Biochemist: The target is a DUF1573 domain-containing protein from Bacteroidota, possibly just one domain of it, and the binder is a nanobody.

Target: MDFNNNADQMEAAATPEFSGPTTSISFTKTNHDFGTLKEGIRVNEKFKFTNTGSEPLIITNAKGSCGCTVPDYPRNPIPPGGTGEIVVEYNSTNRSGNVTNTVTITANTQPAETTLRISANVVKES

Starting nanobody: QVQLQESGGGLVQPGGSLRLSCAASGRDSNFNRMGWFRQAPGKGREFVASISVYSGRTDYTDSVKGRFTISRDNAKNTMYLQMNNLKPEDTATYYCARSSFLSHPLKEEDVDHWGQGTQVTVSS

Structure prediction before any mutation:
């Protein structure tokens, strides 16, 4: 029994793996298009998920691809079959045109990282 | 419409402690950050502390760091401000607040809903 979870892969893998018990996370969507936005506003969207595995789901980090994209996530463990949300706020200040940004979620899952995407078409007011 | 009600204010001696509570009632609204502001006599309303809804990430104005702790109880839909080692300059009306914005810092203009306020007086 290999409780070192992907010990062979840890030496070859590009990302770190959790050594403890793992579970799985399933999002109802991983992409959101805010559509056309004025420059200089803030909008947010919730990405709902379910812990589809048999261990508590622990989210340890969520990070946006730029300072314009800010996530918030539950710090408490999510029991098996439980649900939660990741909130992603986009700030269109000093942006224009078609944009795509990501949020990387780190959890006790395999793989440890899950990517959420947001997009928008930002138009300048003047 | 959500209604926010503060409680737990009062008169306390310097060095004392108080715990403020903010209970929400009525029709719930979408929000992502909540916090406390205060207004001393003759001054503007200033930020004290905030907490994010999901991660519980906190932020404090410098003058209260290490003395005040913001927290919440999701089951009771209640937010708290534990205020320790109170000083005369903490005397103010304290307002709880909710906002749909995540960005820091939480500004007065970002607040969607205000409570009615509770008085905290610190005097010898």
């Amino acid at each position: 029994m290999d409780f070192n979870n992907n010990a062979d892969q840890m030496e070859a893998a590009a990302t770190p793996e959790f050594s403890g018990p793992t579970t799985s996370i399933s999002f109802t969507k991983t992409n959101h298009d805010f559509g056309t936005l004025k420059e200089g506003i803030r909008v947010n969207e919730k990405f709902k998920f379910t812990n589809t595995g048999s261990e508590p789901l622990i989210i340890t980090n969520a990070k946006g691809s730029c300072g314009c994209t800010v996530p918030d996530y539950p710090r408490n463990p999510i029991p098996p079959g439980g649900t939660g949300e990741i909130v992603v706020e986009y700030n269109s200040t000093n942006r224009s045109g078609n944009v795509t940004n990501t949020v990387t979620i780190t959890a006790n899952t395999q793989p440890a990282e899950t990517t959420l995407r947001i997009s928008a078409n930002v138009v300048k007011e003047s | 419409q959500v209604q926010l009600q503060e409680s737990g204010g009062g008169l306390v001696q310097p060095g004392g402690s108080l715990r403020l509570s903010c209970a929400a009632s009525g029709r719930d609204s979408n929000f992502n950050r909540m916090g406390w502001f205060r207004q001393a006599p003759g001054k503007g309303r200033e930020f004290v502390a905030s907490i994010s809804v999901y991660s519980g990430r906190t932020d404090y104005t410098d003058s209260v760091k290490g003395r005040f702790t913001i927290s919440r109880d999701n089951a009771k839909n209640t937010m708290y401000l534990q205020m320790n080692n109170l000083k005369p300059e903490d005397t103010a009306t304290y307002y709880c607040a909710r906002s749909s914005f995540l960005s820091h810092p939480l500004k007065e203009e970002d607040v969607d809903h205000w409570g009615q306020g509770t008085q905290v007086t610190v005097s010898s």

Where do they meet?

Structural biologist: All the structures and outcomes here are computed, and none is measured. Numbering runs sequentially along each chain, with no antibody scheme. The site spans target strands carrying Arg42, Asn44, Lys46, Val70, Asp72, Glu85, Val87 and Glu89, plus a loop with Tyr73, Pro74 and Arg75. The nanobody's CDR1 reaches Lys46, CDR2 gathers around Asp72, and CDR3 covers the patch from Arg42 to Val70.

Biochemist: What does Y54I do in CDR2?

Structural biologist: Predicted affinity is higher, so this becomes the current lead. Tyrosine hydrogen-bonds to the target's Lys46, Glu85 and Asp72. Isoleucine gives up those bonds but still packs against Asp72, Tyr73, Pro74 and Val87. Binder Ser55 and Ser103 lose hydrogen bonds too, so the contacts don't explain the gain, though a compact hydrophobe may fit well.

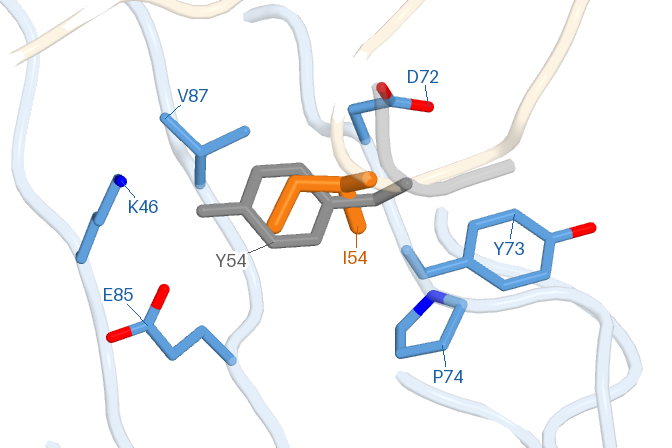
Y54I beside target Lys46, Asp72, Tyr73, Pro74, Glu85 and Val87, with the old side chain gray, the new one orange and target residues blue. These views use one predicted model apiece and draw its polar contacts as dashes; only those that persist from model to model count as bonds in the text.

Biochemist: And F31W/F101K/D110E on top of that?

Structural biologist: The modelled interface deteriorates sharply. In CDR1, Trp31 loses phenylalanine's faint touch on target Lys46. In CDR3, Lys101 still lies against target Arg42, and Glu110 keeps the salt bridge to it. Lysine beside arginine could be repulsive, but the three mutations aren't separated.

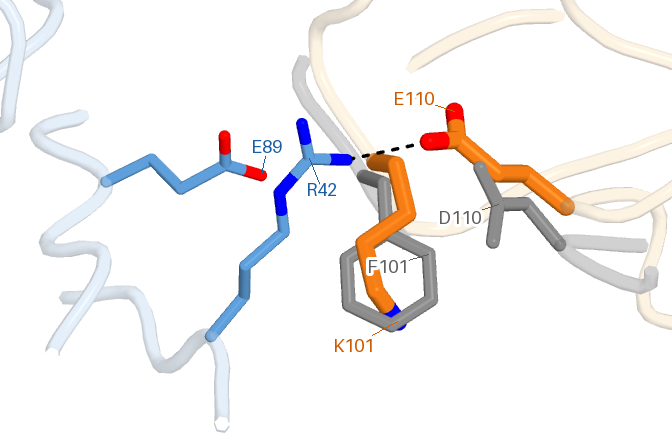
F101K and D110E with target Arg42 and Glu89.

Biochemist: What about S55D in CDR2?

Structural biologist: It is predicted to be very harmful. Serine hydrogen-bonds to target Asp72 and rests against Arg75, whereas the mutant has no reliable docking. Aspartate probably fails to replace the hydroxyl donor and brings negative charge up to Asp72.

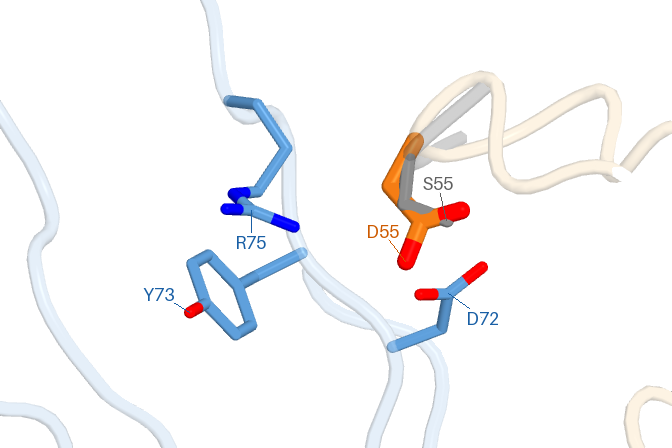
S55D overlaid on the earlier design's pose, with target Asp72, Tyr73 and Arg75.

Biochemist: How does R57I/L106I/K107P fare?

Structural biologist: The predicted effect is positive, and all three mutations enter the current lead. None of the old residues has a steady target contact. Now Ile57 in CDR2 grazes target Arg75, and binder Ser52 bonds to Asp72, while positions 106 and 107 in CDR3 stay clear. Removing a positive charge near Arg75 or stiffening CDR3 with proline might help, but neither is isolated.

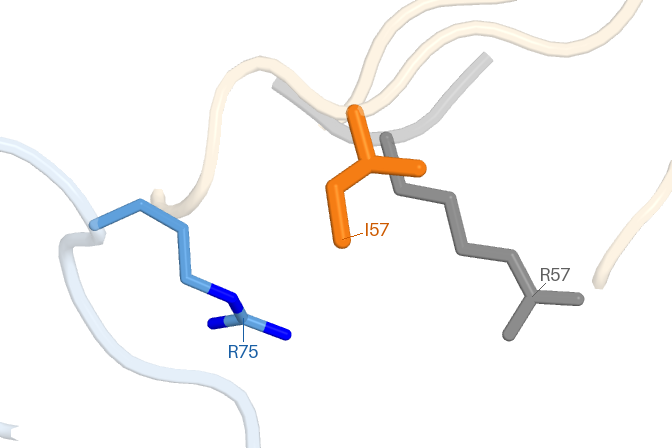
R57I next to target Arg75.

Biochemist: What happens with S55I/L102K/S103R?

Structural biologist: Predicted affinity is much lower, and no trustworthy pose emerges. Besides changing Ser55, this replaces two CDR3 residues: Leu102, which packs against the target's Val70, Asp72, Val87 and Glu89, and Ser103, which hydrogen-bonds to target Arg42. Lysine among valines and arginine beside arginine both look like poor matches.

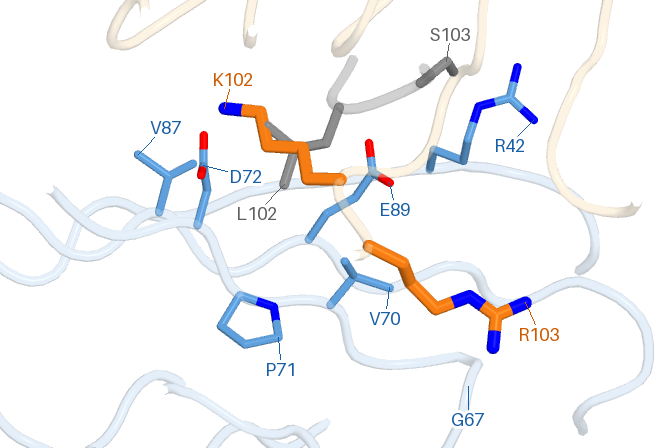
L102K and S103R with target Arg42, Val70, Asp72, Val87 and Glu89.

Biochemist: And F31L/N32Q/S55G?

Structural biologist: That is computed to be strongly unfavorable. Leu31 and Gln32 make no steady contact, so Asn32's packing on target Val87 is gone. Gly55 only brushes target Asp72, and binder Ser100 loses its backbone bond to target Asn44. The missing hydroxyl at 55 may matter, though CDR1 changes too.

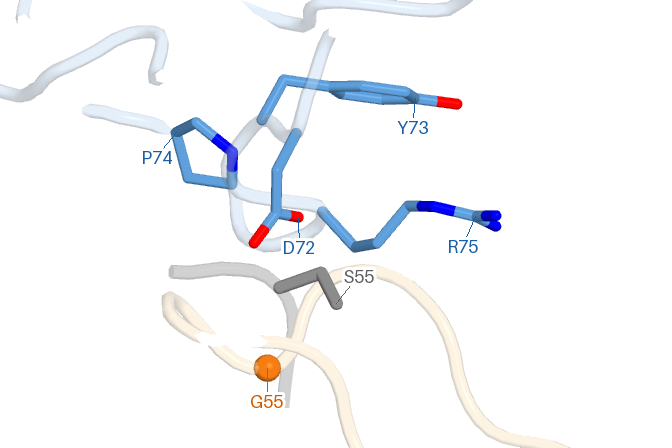
S55G with target Asp72, Tyr73, Pro74 and Arg75.

Biochemist: What does F101V do by itself?

Structural biologist: Predicted affinity is far lower. Phenylalanine packs against target Arg42, while valine scarcely reaches Arg42 or Glu89. A broad aromatic face suits arginine's flat, charged group, and valine is probably too small to substitute.

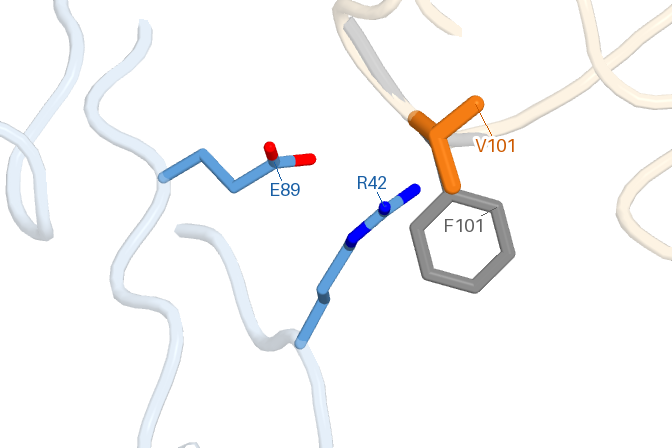
F101V with target Arg42 and Glu89.

Biochemist: Next is F31Q/R33Y/S52I.

Structural biologist: The predicted effect is strongly negative, with no dependable placement of the nanobody. In the current lead, Phe31 just touches target Lys46, Arg33 in CDR1 forms a salt bridge with target Asp72, and Ser52 hydrogen-bonds to that same aspartate. Removing both of those partners together is a plausible cause.

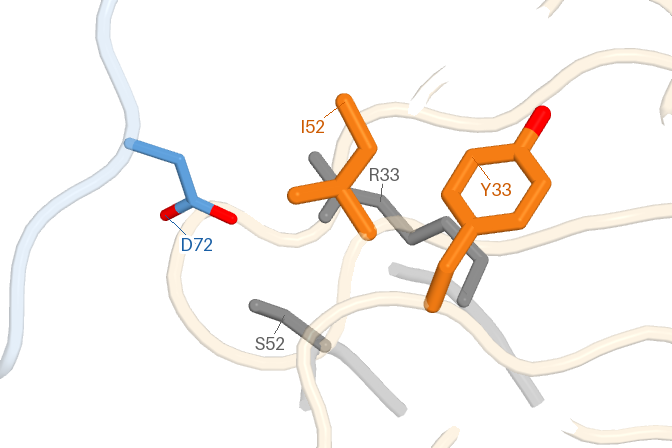
S52I and R33Y around target Asp72.

Biochemist: How about S29D/N32T/I54F?

Structural biologist: The modelled interface deteriorates badly. Asp29 keeps serine's backbone bond to target Lys46, but Thr32 only skims Val87 and Asn44. Phe54 reaches target Lys46 and Glu85 while leaving Pro74, and binder Ser55 loses its bond to Asp72. The ring may unsettle CDR2, although it isn't tested alone.

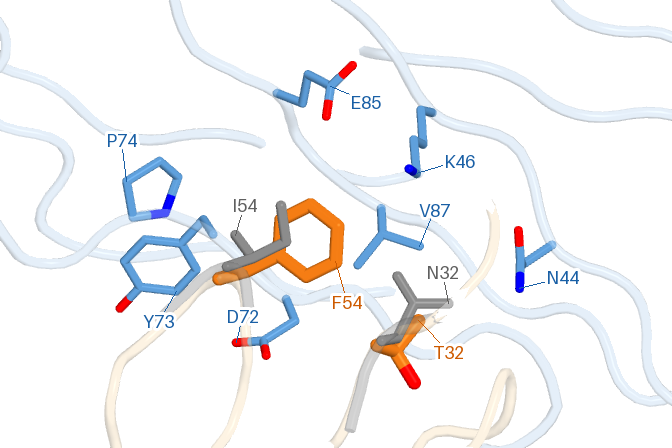
I54F and N32T with target Asn44, Lys46, Asp72, Pro74, Glu85 and Val87.

Biochemist: And I54L/S100V/F101H?

Structural biologist: This mutant is predicted to be very harmful to binding. The pose shifts, and Leu54 retains only target Tyr73 from isoleucine's contacts. Val100 lacks the backbone bond to target Asn44, His101 leaves Arg42, and Ser55 comes off Arg75. With both CDR2 and CDR3 disturbed, no single mutation can take the blame.

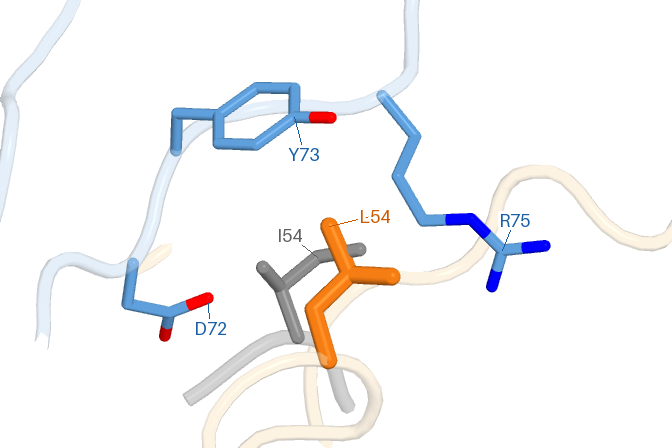
I54L with target Asp72, Tyr73 and Arg75, the old binder overlaid on the new pose.

Biochemist: What comes of F31V/N32R/T58A?

Structural biologist: The modelled interface improves, making this the current lead. Where Asn32 packs only on target Val87, Arg32 also lies along Asn44 and Lys46 and hydrogen-bonds to Asn44. Binder Phe101 adds packing on target Glu89, while Val31 and CDR2's Ala58 make no steady contact. Arginine's reach may outweigh its closeness to the positive Lys46, but the credit belongs to the set.

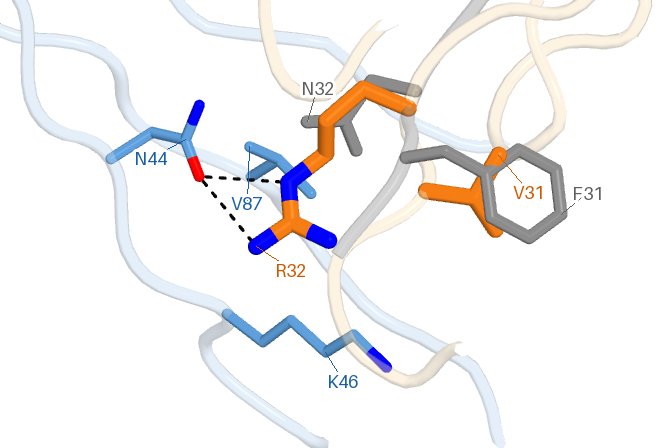
N32R and F31V with target Asn44, Lys46 and Val87.

Biochemist: What about S52T?

Structural biologist: It is computed to be unfavorable. Serine hydrogen-bonds to target Asp72, which threonine hardly touches. The backbones of binder Ile54 and Ser55 pick up bonds to Asp72, but Leu102 loses its packing on target Val87. The extra methyl may keep the hydroxyl from lining up.

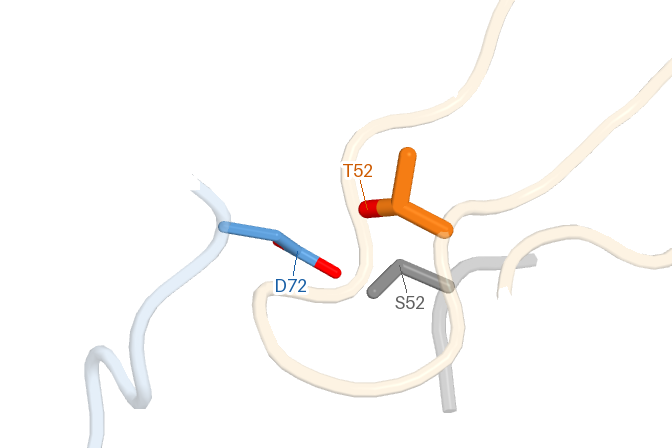
S52T beside target Asp72.

Biochemist: And S29P/I54M/I57V?

Structural biologist: Predicted affinity is substantially lower. Pro29 keeps the backbone bond to target Lys46, Val57 packs on Arg75 as Ile57 does in the current lead, and Met54 trades Val87 for Glu85. Such modest contact changes don't account for so large a drop.

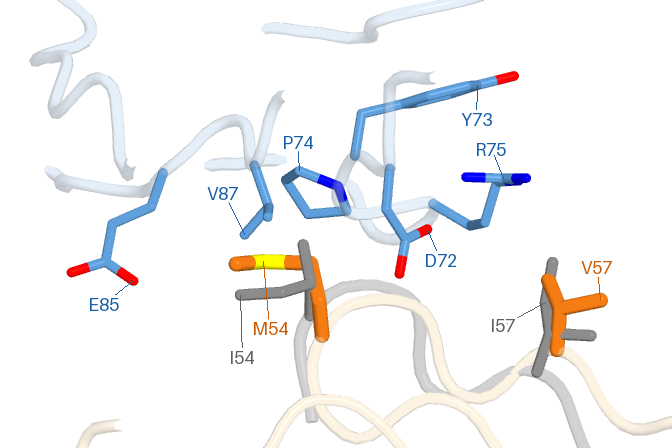
I54M and I57V with target Asp72, Tyr73, Pro74, Arg75, Glu85 and Val87.

Biochemist: How does S55Y/F101Y/L102Y turn out?

Structural biologist: The predicted effect is heavily negative, and the model finds no convincing pose. Tyrosines replace the serine at target Asp72, the phenylalanine at Arg42 and the leucine at Val70 and Val87. Crowding seems likely, especially at 55 and 102, where the side chains grow most.

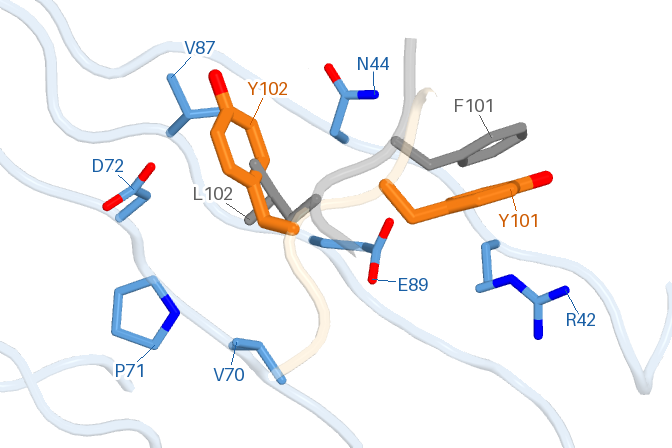
L102Y and F101Y with target Arg42, Asn44, Val70, Asp72, Val87 and Glu89.

Biochemist: What about S29W/R32E/L102Y?

Structural biologist: It is computed to be highly unfavorable, again without a reliable pose. Tryptophan replaces the serine whose backbone bonds to target Lys46, glutamate replaces the arginine at Asn44, and tyrosine displaces Leu102. Glutamate might seem a natural partner for Lys46, but any benefit is invisible in this company.

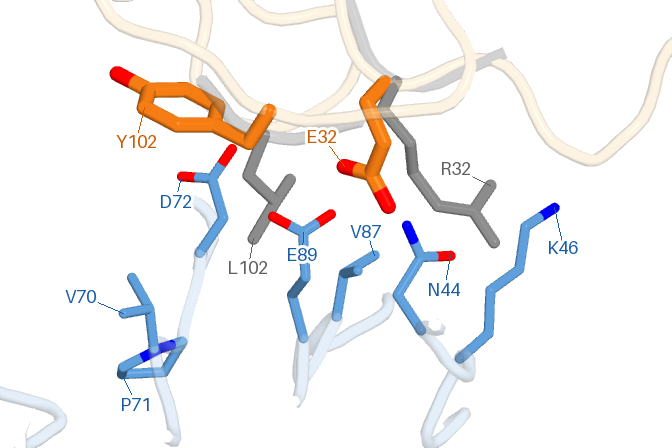
L102Y and R32E overlaid on the earlier design's pose, with target Asn44, Lys46, Val70, Asp72, Val87 and Glu89.

Biochemist: Which design comes out best overall?

Structural biologist: The one carrying F31V/N32R/Y54I/R57I/T58A/L106I/K107P. Its predicted affinity is far higher than the starting nanobody's, and its interface is modelled with confidence.

Final nanobody: QVQLQESGGGLVQPGGSLRLSCAASGRDSNVRRMGWFRQAPGKGREFVASISVISGIADYTDSVKGRFTISRDNAKNTMYLQMNNLKPEDTATYYCARSSFLSHPIPEEDVDHWGQGTQVTVSS

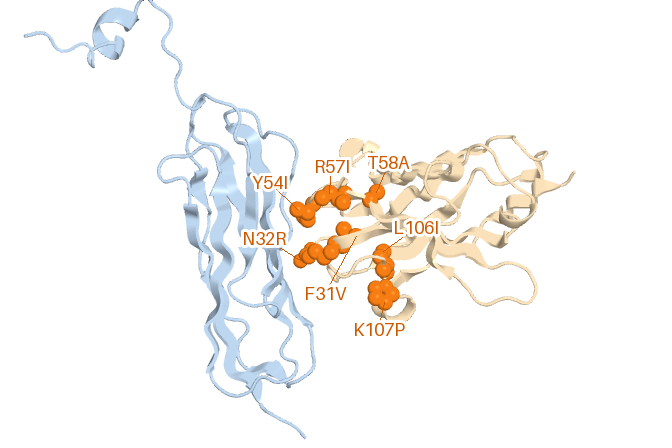
The final complex, with the target pale blue, the binder pale orange and side chains that differ from the start as orange spheres.

Biochemist: So what does this target want from a binder?

Structural biologist: The predictions favor small hydroxyl side chains around target Asp72, namely Ser52 and Ser55, with a compact hydrophobe, Ile54, against Tyr73, Pro74 and Val87. At target Arg42 they favor the aromatic Phe101, accompanied by Ser103's hydrogen bond and Asp110's salt bridge. Leu102 covers the target's Val70 and Val87, Arg32 reaches Asn44, and Ile57 meets Arg75, though those three preferences rest on combined mutations.

Single mutations argue against an acid at binder position 55, threonine at 52 and a small side chain at 101. Less directly, the predictions also discourage bulk at 55, lysine or tyrosine at 102, and stripping Asp72 of its polar partners.